# Mutating a minibinder against a LAMTOR3 homolog

The target is ragulator complex protein LAMTOR3 homolog isoform X1, from Gordionus sp. m RMFG-2023.

Target sequence: MELENILKSFVTNHKNLHAIIYHDKEGIIILKAFDQAITENIITIDFLNIFNLSTHQINKIGMGDIKKLLITLKNYQIIQFNKDKVILTAIISKNSNMGFFLNLDEELNELSSLLQSFV

Starting binder sequence: SKEKEFRKKLKKAEKAKNDFGDAYKKATDKKGIKKAIKAGKKLKDAYNDLLAVDDPDKDEIIIALLKAFINYVDEKIEYLEKQ

Structure prediction before any mutation:
């Protein structure tokens, strides 16, 4: 079974979840799944790299590393989870309750562990 | 044994992965970029060698991971080539 099929099922099974993307700190994608609400062209290296740029700025002021980055945009809400060597990025509906997704990464901890051993 | 062959090649792939990671971080000029691309190609070869091992216990998940990370390394090489 393809690993991307696991992520596709994950997206399908969570209402208001439109994309799940595993990528490295620079934004280079390892695995991705998204539904028809998301066009692939918004998922760019520059967009996914926001986590690394943000944590760098936080480090400059002595506040450590970001664990979760929550972003509210005009058309979407974004969560980026720090899974050590990999970043898990979720794109969710604009008006969805962000609280439902704050621990979404825990449902994928086994996959996160497996992927980061290759990075 | 085939299990011993797989583990030996896995150790080589892990070294190639670390070498690629180090070279990629240091790839700030033409010389560094060429070195990182070479290290990336060696890493792809190591992953393909693992795919080629005829091990009846090599499961579907391990095969899928190797294929996903070959693609990932390709994407990183393409990124370096555009710099």
């Amino acid at each position: 079974m393809e690993l991307e099929n696991i992520l596709k099922s994950f997206v399908t099974n969570h209402k208001n979840l439109h994309a799940i993307i595993y990528h490295d700190k620079e934004g280079i994608i390892i695995l991705k799944a998204f539904d028809q609400a998301i066009t692939e062209n918004i998922i760019t290296i520059d967009f996914l790299n926001i986590f690394n740029l943000s944590t760098h700025q936080i480090n400059k002021i002595g506040m450590g590393d970001i664990k979760k980055l929550l972003i509210t945009l005009k058309n979407y809400q974004i969560i980026q989870f720090n899974k050590d060597k990999v970043i898990l990025t979720a794109i969710i509906s604009k008006n969805s309750n962000m609280g439902f997704f704050l621990n979404l990464d825990e449902e994928l901890n086994e996959l996160s562990s497996l992927l980061q051993s290759f990075v | 044994s085939k299990e011993k062959e797989f583990r030996k090649k896995l150790k080589k792939a892990e070294k190639a992965k670390n070498d690629f990671g180090d070279a990629y971080k240091k790839a700030t000029d033409k010389k560094g970029i060429k070195k990182a691309i070479k290290a990336g190609k060696k890493l792809k070869d190591a992953y393909n060698d693992l795919l080629a091992v005829d091990d009846p216990d090599k499961d579907e998940i391990i095969i899928a991971l190797l294929k996903a990370f070959i693609n990932y390394v390709d994407e990183k090489i393409e990124y370096l080539e555009k710099q």

Nothing here has been tested at the bench, so every structure and every effect on binding is a model's prediction.

## Valine in place of Ala68

The sequence with valine in place of Ala68, on the binder's third helix, is predicted to bind the target more tightly. Alanine only grazes the target's Leu31, whereas valine rests against both Ile30 and Leu31 on a target strand. Its two methyl branches probably fill hydrophobic space that alanine leaves empty. This mutant becomes the current lead.

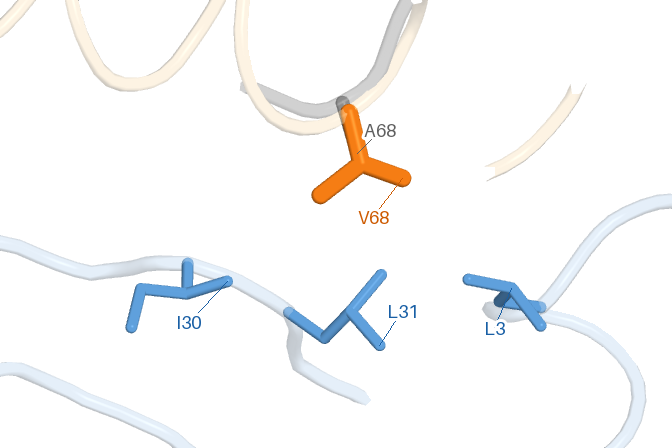
Valine in place of Ala68 beside target Leu3, Ile30 and Leu31, with the old side chain gray, the new one orange and target residues blue. These views use one predicted model apiece and draw its polar contacts as dashes; only those that persist from model to model count as bonds in the text.

## Glutamine in place of Ala64

With glutamine in place of Ala64, one turn earlier on that helix, predicted affinity is about maintained. Glutamine keeps alanine's contact with target Leu3, hydrogen bonds to that residue's backbone and reaches target Glu2. The new bond may do little more than replace one with water, and binder Ile61 loses touch with target Met1. Alanine stays.

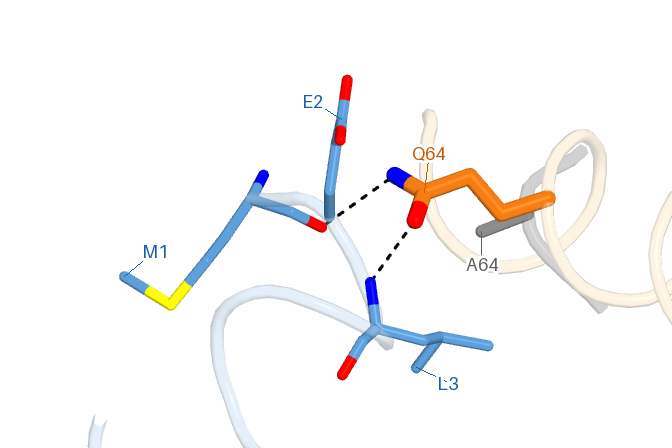
Glutamine in place of Ala64, with target Met1, Glu2 and Leu3.

## Phenylalanine in place of Val68

What phenylalanine in place of Val68 does to predicted binding is weaken it severely. The ring still touches target Leu31, but it gives up Ile30 and lies against the target's Leu3 and Glu4. Taken with the alanine result, this suggests a space of limited size that valine fills and an aromatic ring overfills. The current lead keeps valine.

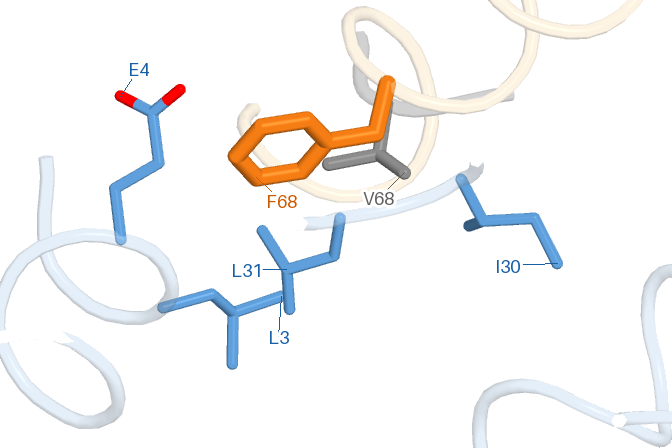
Phenylalanine in place of Val68, with target Leu3, Glu4, Ile30 and Leu31.

## Serine in place of Tyr47

Applied to the binder's second helix, serine in place of Tyr47 is predicted to be roughly neutral for binding. In the current lead, tyrosine only brushes target Phe118, and serine makes no lasting contact. Binder Val68 and Tyr72 now reach Phe118, perhaps compensating, while binder Phe69 loses target Ile30 and Leu115. The tyrosine looks peripheral, but with nothing gained it stays.

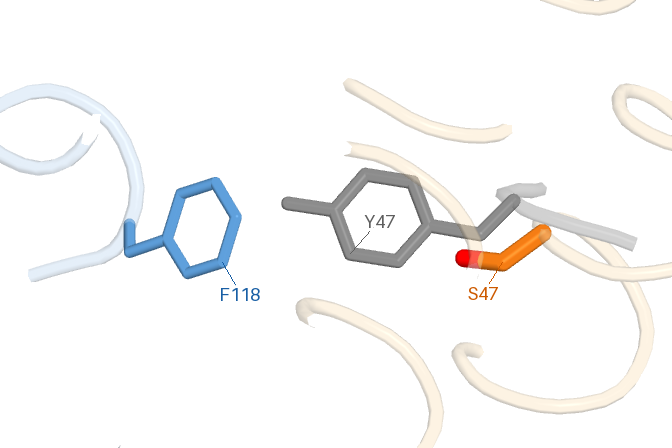
Serine in place of Tyr47, with target Phe118.

## Histidine in place of Leu65

Binding-wise, the mutant with histidine in place of Leu65 is predicted to be badly impaired. From the third helix, leucine nestles among the target's Leu3, Leu114 and Phe118, and histidine retains only Leu114. Binder Ala64 also loses target Leu3, and Val68 loses target Ile30. A flat, polar ring is probably a poor match for this greasy patch, and leucine is retained.

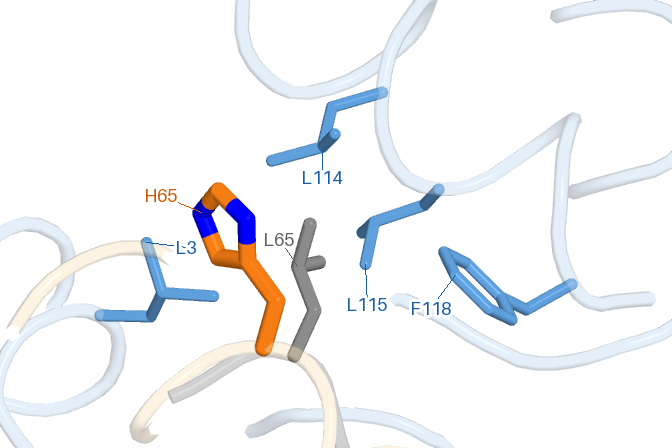
Histidine in place of Leu65, with target Leu3, Leu114, Leu115 and Phe118.

## Arginine in place of Lys76

The sequence with arginine in place of Lys76, further along the third helix, is expected to bind more loosely. Both side chains lean on target Ile28, but only lysine forms a salt bridge with target Asp24. The charge is the same, so arginine's bulkier tip may simply fit less well here. The mutation is dropped.

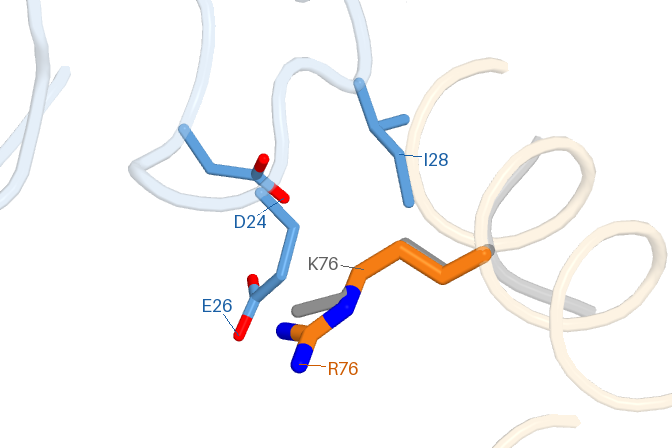
Arginine in place of Lys76, with target Asp24, Glu26 and Ile28.

## Phenylalanine in place of Ile61

The computed affinity of the mutant with phenylalanine in place of Ile61 holds about steady. Near the start of the third helix, isoleucine touches target Met1, while the ring reaches target Leu3 and Leu114. Meanwhile, binder Ala64, Val68 and Phe69 lose the target's Leu3, Leu31 and Val119, respectively. This looks like an even trade of hydrophobic contacts, and isoleucine stays.

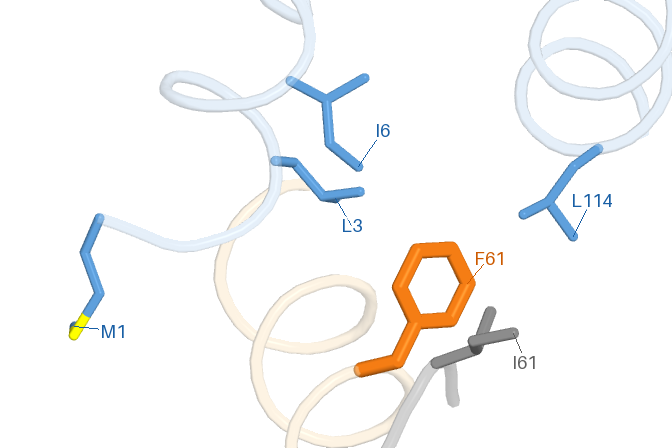
Phenylalanine in place of Ile61, with target Met1, Leu3, Ile6 and Leu114.

## Lysine in place of Tyr24

Lysine in place of Tyr24, on the binder's first helix, leaves predicted binding much as it is. Tyrosine lies against target Glu26 and hydrogen bonds to it, whereas lysine only skims target Val119. Glu26 finds other partners, forming a salt bridge with binder Lys76 and touching binder Tyr79, which may offset the loss. The current lead is unchanged.

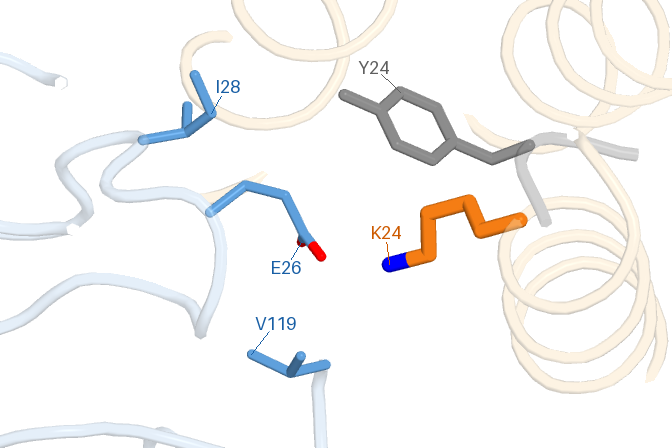
Lysine in place of Tyr24, with target Glu26, Ile28 and Val119.

## Aspartate in place of Tyr72

Applied to this binder, aspartate in place of Tyr72 is predicted to be highly detrimental to binding. From the third helix, tyrosine hydrogen bonds to target Asp24 and covers the target's Ile28 and Ile30. The mutant cannot be placed reliably on the target, so its contacts are unknown. Removing the ring and bringing a negative charge near Asp24 could both hurt. Tyrosine is kept.

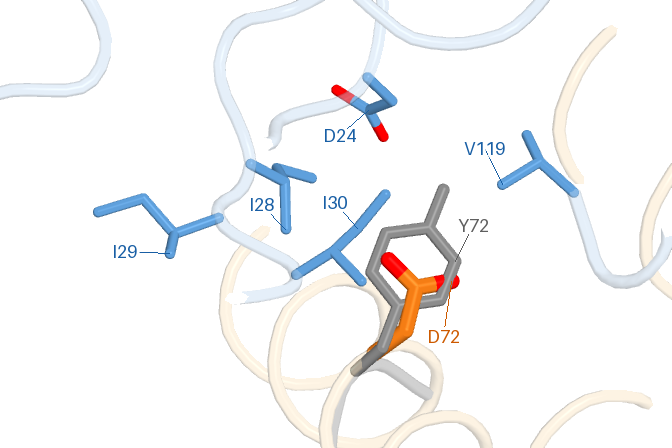
Aspartate in place of Tyr72, overlaid on the earlier design's pose, with target Asp24, Ile28, Ile29, Ile30 and Val119.

## Arginine in place of Glu75

In binding terms, the mutant with arginine in place of Glu75 is predicted to be improved. Glutamate, on the third helix, hardly reaches target Ile28. Arginine lies along Ile29 in the same target loop and hydrogen bonds to its backbone, a job that suits a long side chain tipped with donors. Removing a negative charge near the target's Asp24 and Glu26 may also help.

Elsewhere, binder Lys17 gains hydrogen bonds to the backbone of target Phe118 and Val119, and binder Ile61 shifts from target Met1 to Leu114. Binder Lys76 loses its salt bridge with target Asp24, so that bridge appears dispensable here. This mutant, carrying Val68 and Arg75, becomes the current lead.

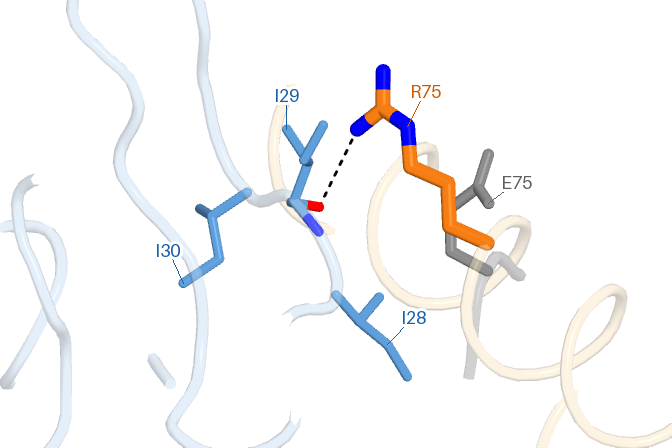
Arginine in place of Glu75, with target Ile28, Ile29 and Ile30.

## Alanine in place of Lys82

The sequence with alanine in place of Lys82 is predicted to bind about as tightly as the current lead. This position is at the far end of the third helix, where neither side chain keeps in contact with the target. That probably explains the indifference, and lysine stays.

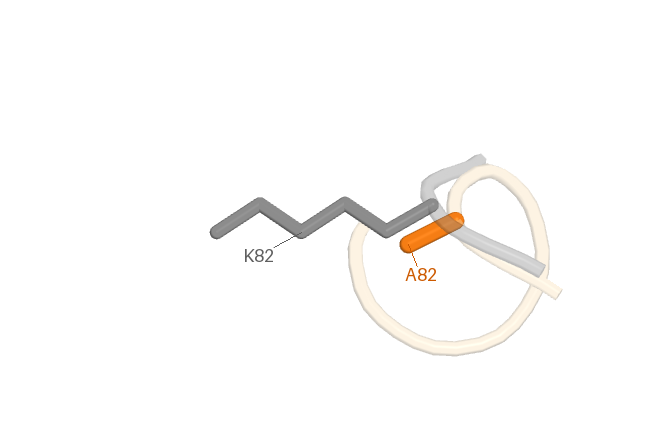
Alanine in place of Lys82, with no target residue near enough to show.

## Glutamate in place of Lys76

With glutamate in place of Lys76, modelled affinity decreases. Lysine in the current lead touches only target Ile28. Glutamate keeps that contact but puts a negative charge close to target Asp24, and binder Tyr72 loses target Val119. Repulsion between the acids is a likely cause, so the current lead keeps lysine.

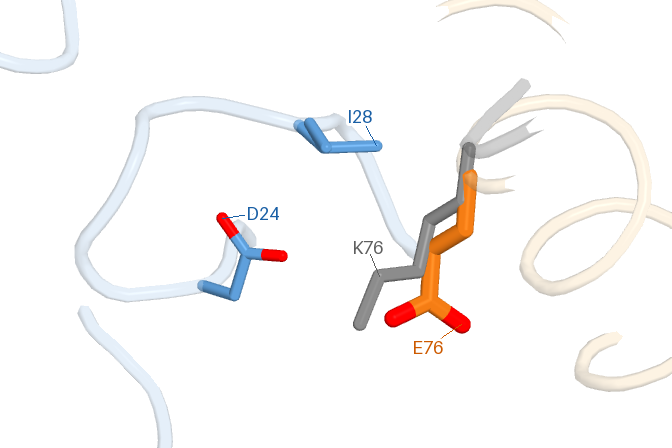
Glutamate in place of Lys76, with target Asp24 and Ile28.

## Aspartate in place of Glu78

Aspartate in place of Glu78 leaves computed binding essentially as it is. The mutation shortens a side chain late in the third helix without changing its charge, and neither version engages the target. Binder Ile61 regains target Met1 to no evident benefit, and the mutation is not carried forward.

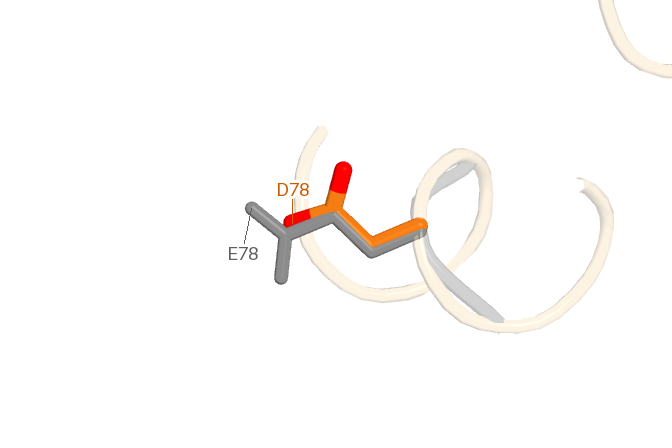
Aspartate in place of Glu78, with no target residue within drawing range.

## Histidine in place of Lys76

In this binder, histidine in place of Lys76 is predicted to be detrimental to binding. It keeps the contact with target Ile28 and even adds a hydrogen bond to target Asp24, while binder Tyr24 lets go of target Glu26. The contacts don't settle the cause, since the Tyr24 interaction was lost earlier without evident cost. Lysine stays.

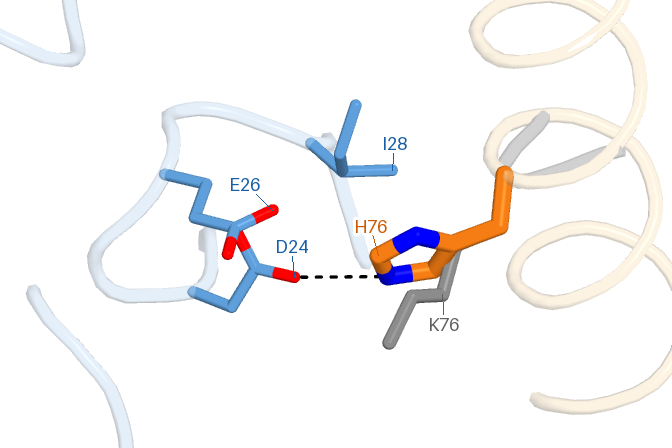
Histidine in place of Lys76, with target Asp24, Glu26 and Ile28.

## Tryptophan in place of Arg75

As for binding, the mutant with tryptophan in place of Arg75 is predicted to be heavily impaired. The indole rests on target Ile28, giving up arginine's contact and backbone hydrogen bond with Ile29. Binder Lys17 also loses its hydrogen bond to target Phe118, and binder Ile61 and Leu66 lose the target's Leu114 and Phe118, respectively. Like glutamate, tryptophan misses Ile29, and its rigid bulk may unsettle the wider interface. Arginine is retained.

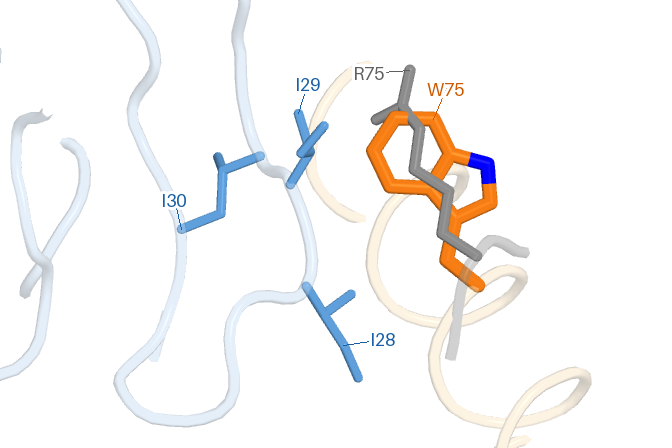
Tryptophan in place of Arg75, with target Ile28, Ile29 and Ile30.

## Glutamine in place of Lys76

The sequence with glutamine in place of Lys76 is expected to bind with about unchanged tightness. Like lysine, it lies against target Ile28, so a positive charge seems unnecessary. Given the arginine, glutamate and histidine results, the position appears to prefer a slim, flexible side chain that is not acidic. The current lead stands.

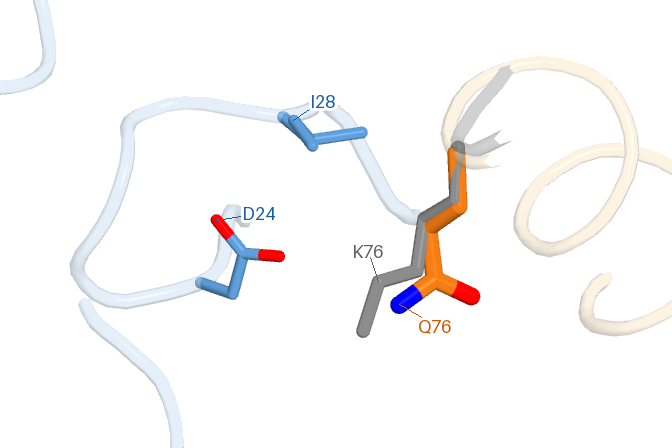
Glutamine in place of Lys76, with target Asp24 and Ile28.

## The final design and what the target wants

The best design overall has valine in place of Ala68 and arginine in place of Glu75. It is predicted to bind far better than the starting binder, and its interface is modelled with confidence.

Final sequence: SKEKEFRKKLKKAEKAKNDFGDAYKKATDKKGIKKAIKAGKKLKDAYNDLLAVDDPDKDEIIIALLKVFINYVDRKIEYLEKQ

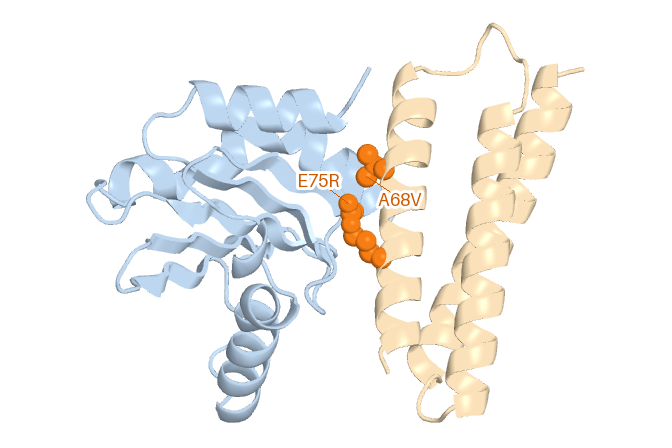
The final complex, with the target pale blue, the binder pale orange and the mutated side chains Val68 and Arg75 as orange spheres.

The predictions favor a binder whose third helix lays well-fitted hydrophobic side chains across the target's Leu3, Ile30, Leu31, Leu114 and Phe118. That means leucine at binder position 65 and a compact, branched residue such as valine at 68. Binder Phe69 sits among the target's Ile30, Leu115, Phe118 and Val119, though no mutant tests its contribution.

Toward the target's stretch from Asp24 to Ile29, the predictions favor side chains that combine a nonpolar body with a hydrogen bond donor: tyrosine at binder position 72 for Asp24, and arginine at 75 for the Ile29 backbone. Lysine or glutamine suits position 76. Binder positions 24, 47, 61, 64, 78 and 82 each tolerate the one substitution tried.

The choices to avoid, on these predictions, are large aromatic rings at binder positions 68 and 75, histidine at 65, arginine or histidine at 76, and acidic side chains at 72, 75 and 76, near the target's acidic Asp24.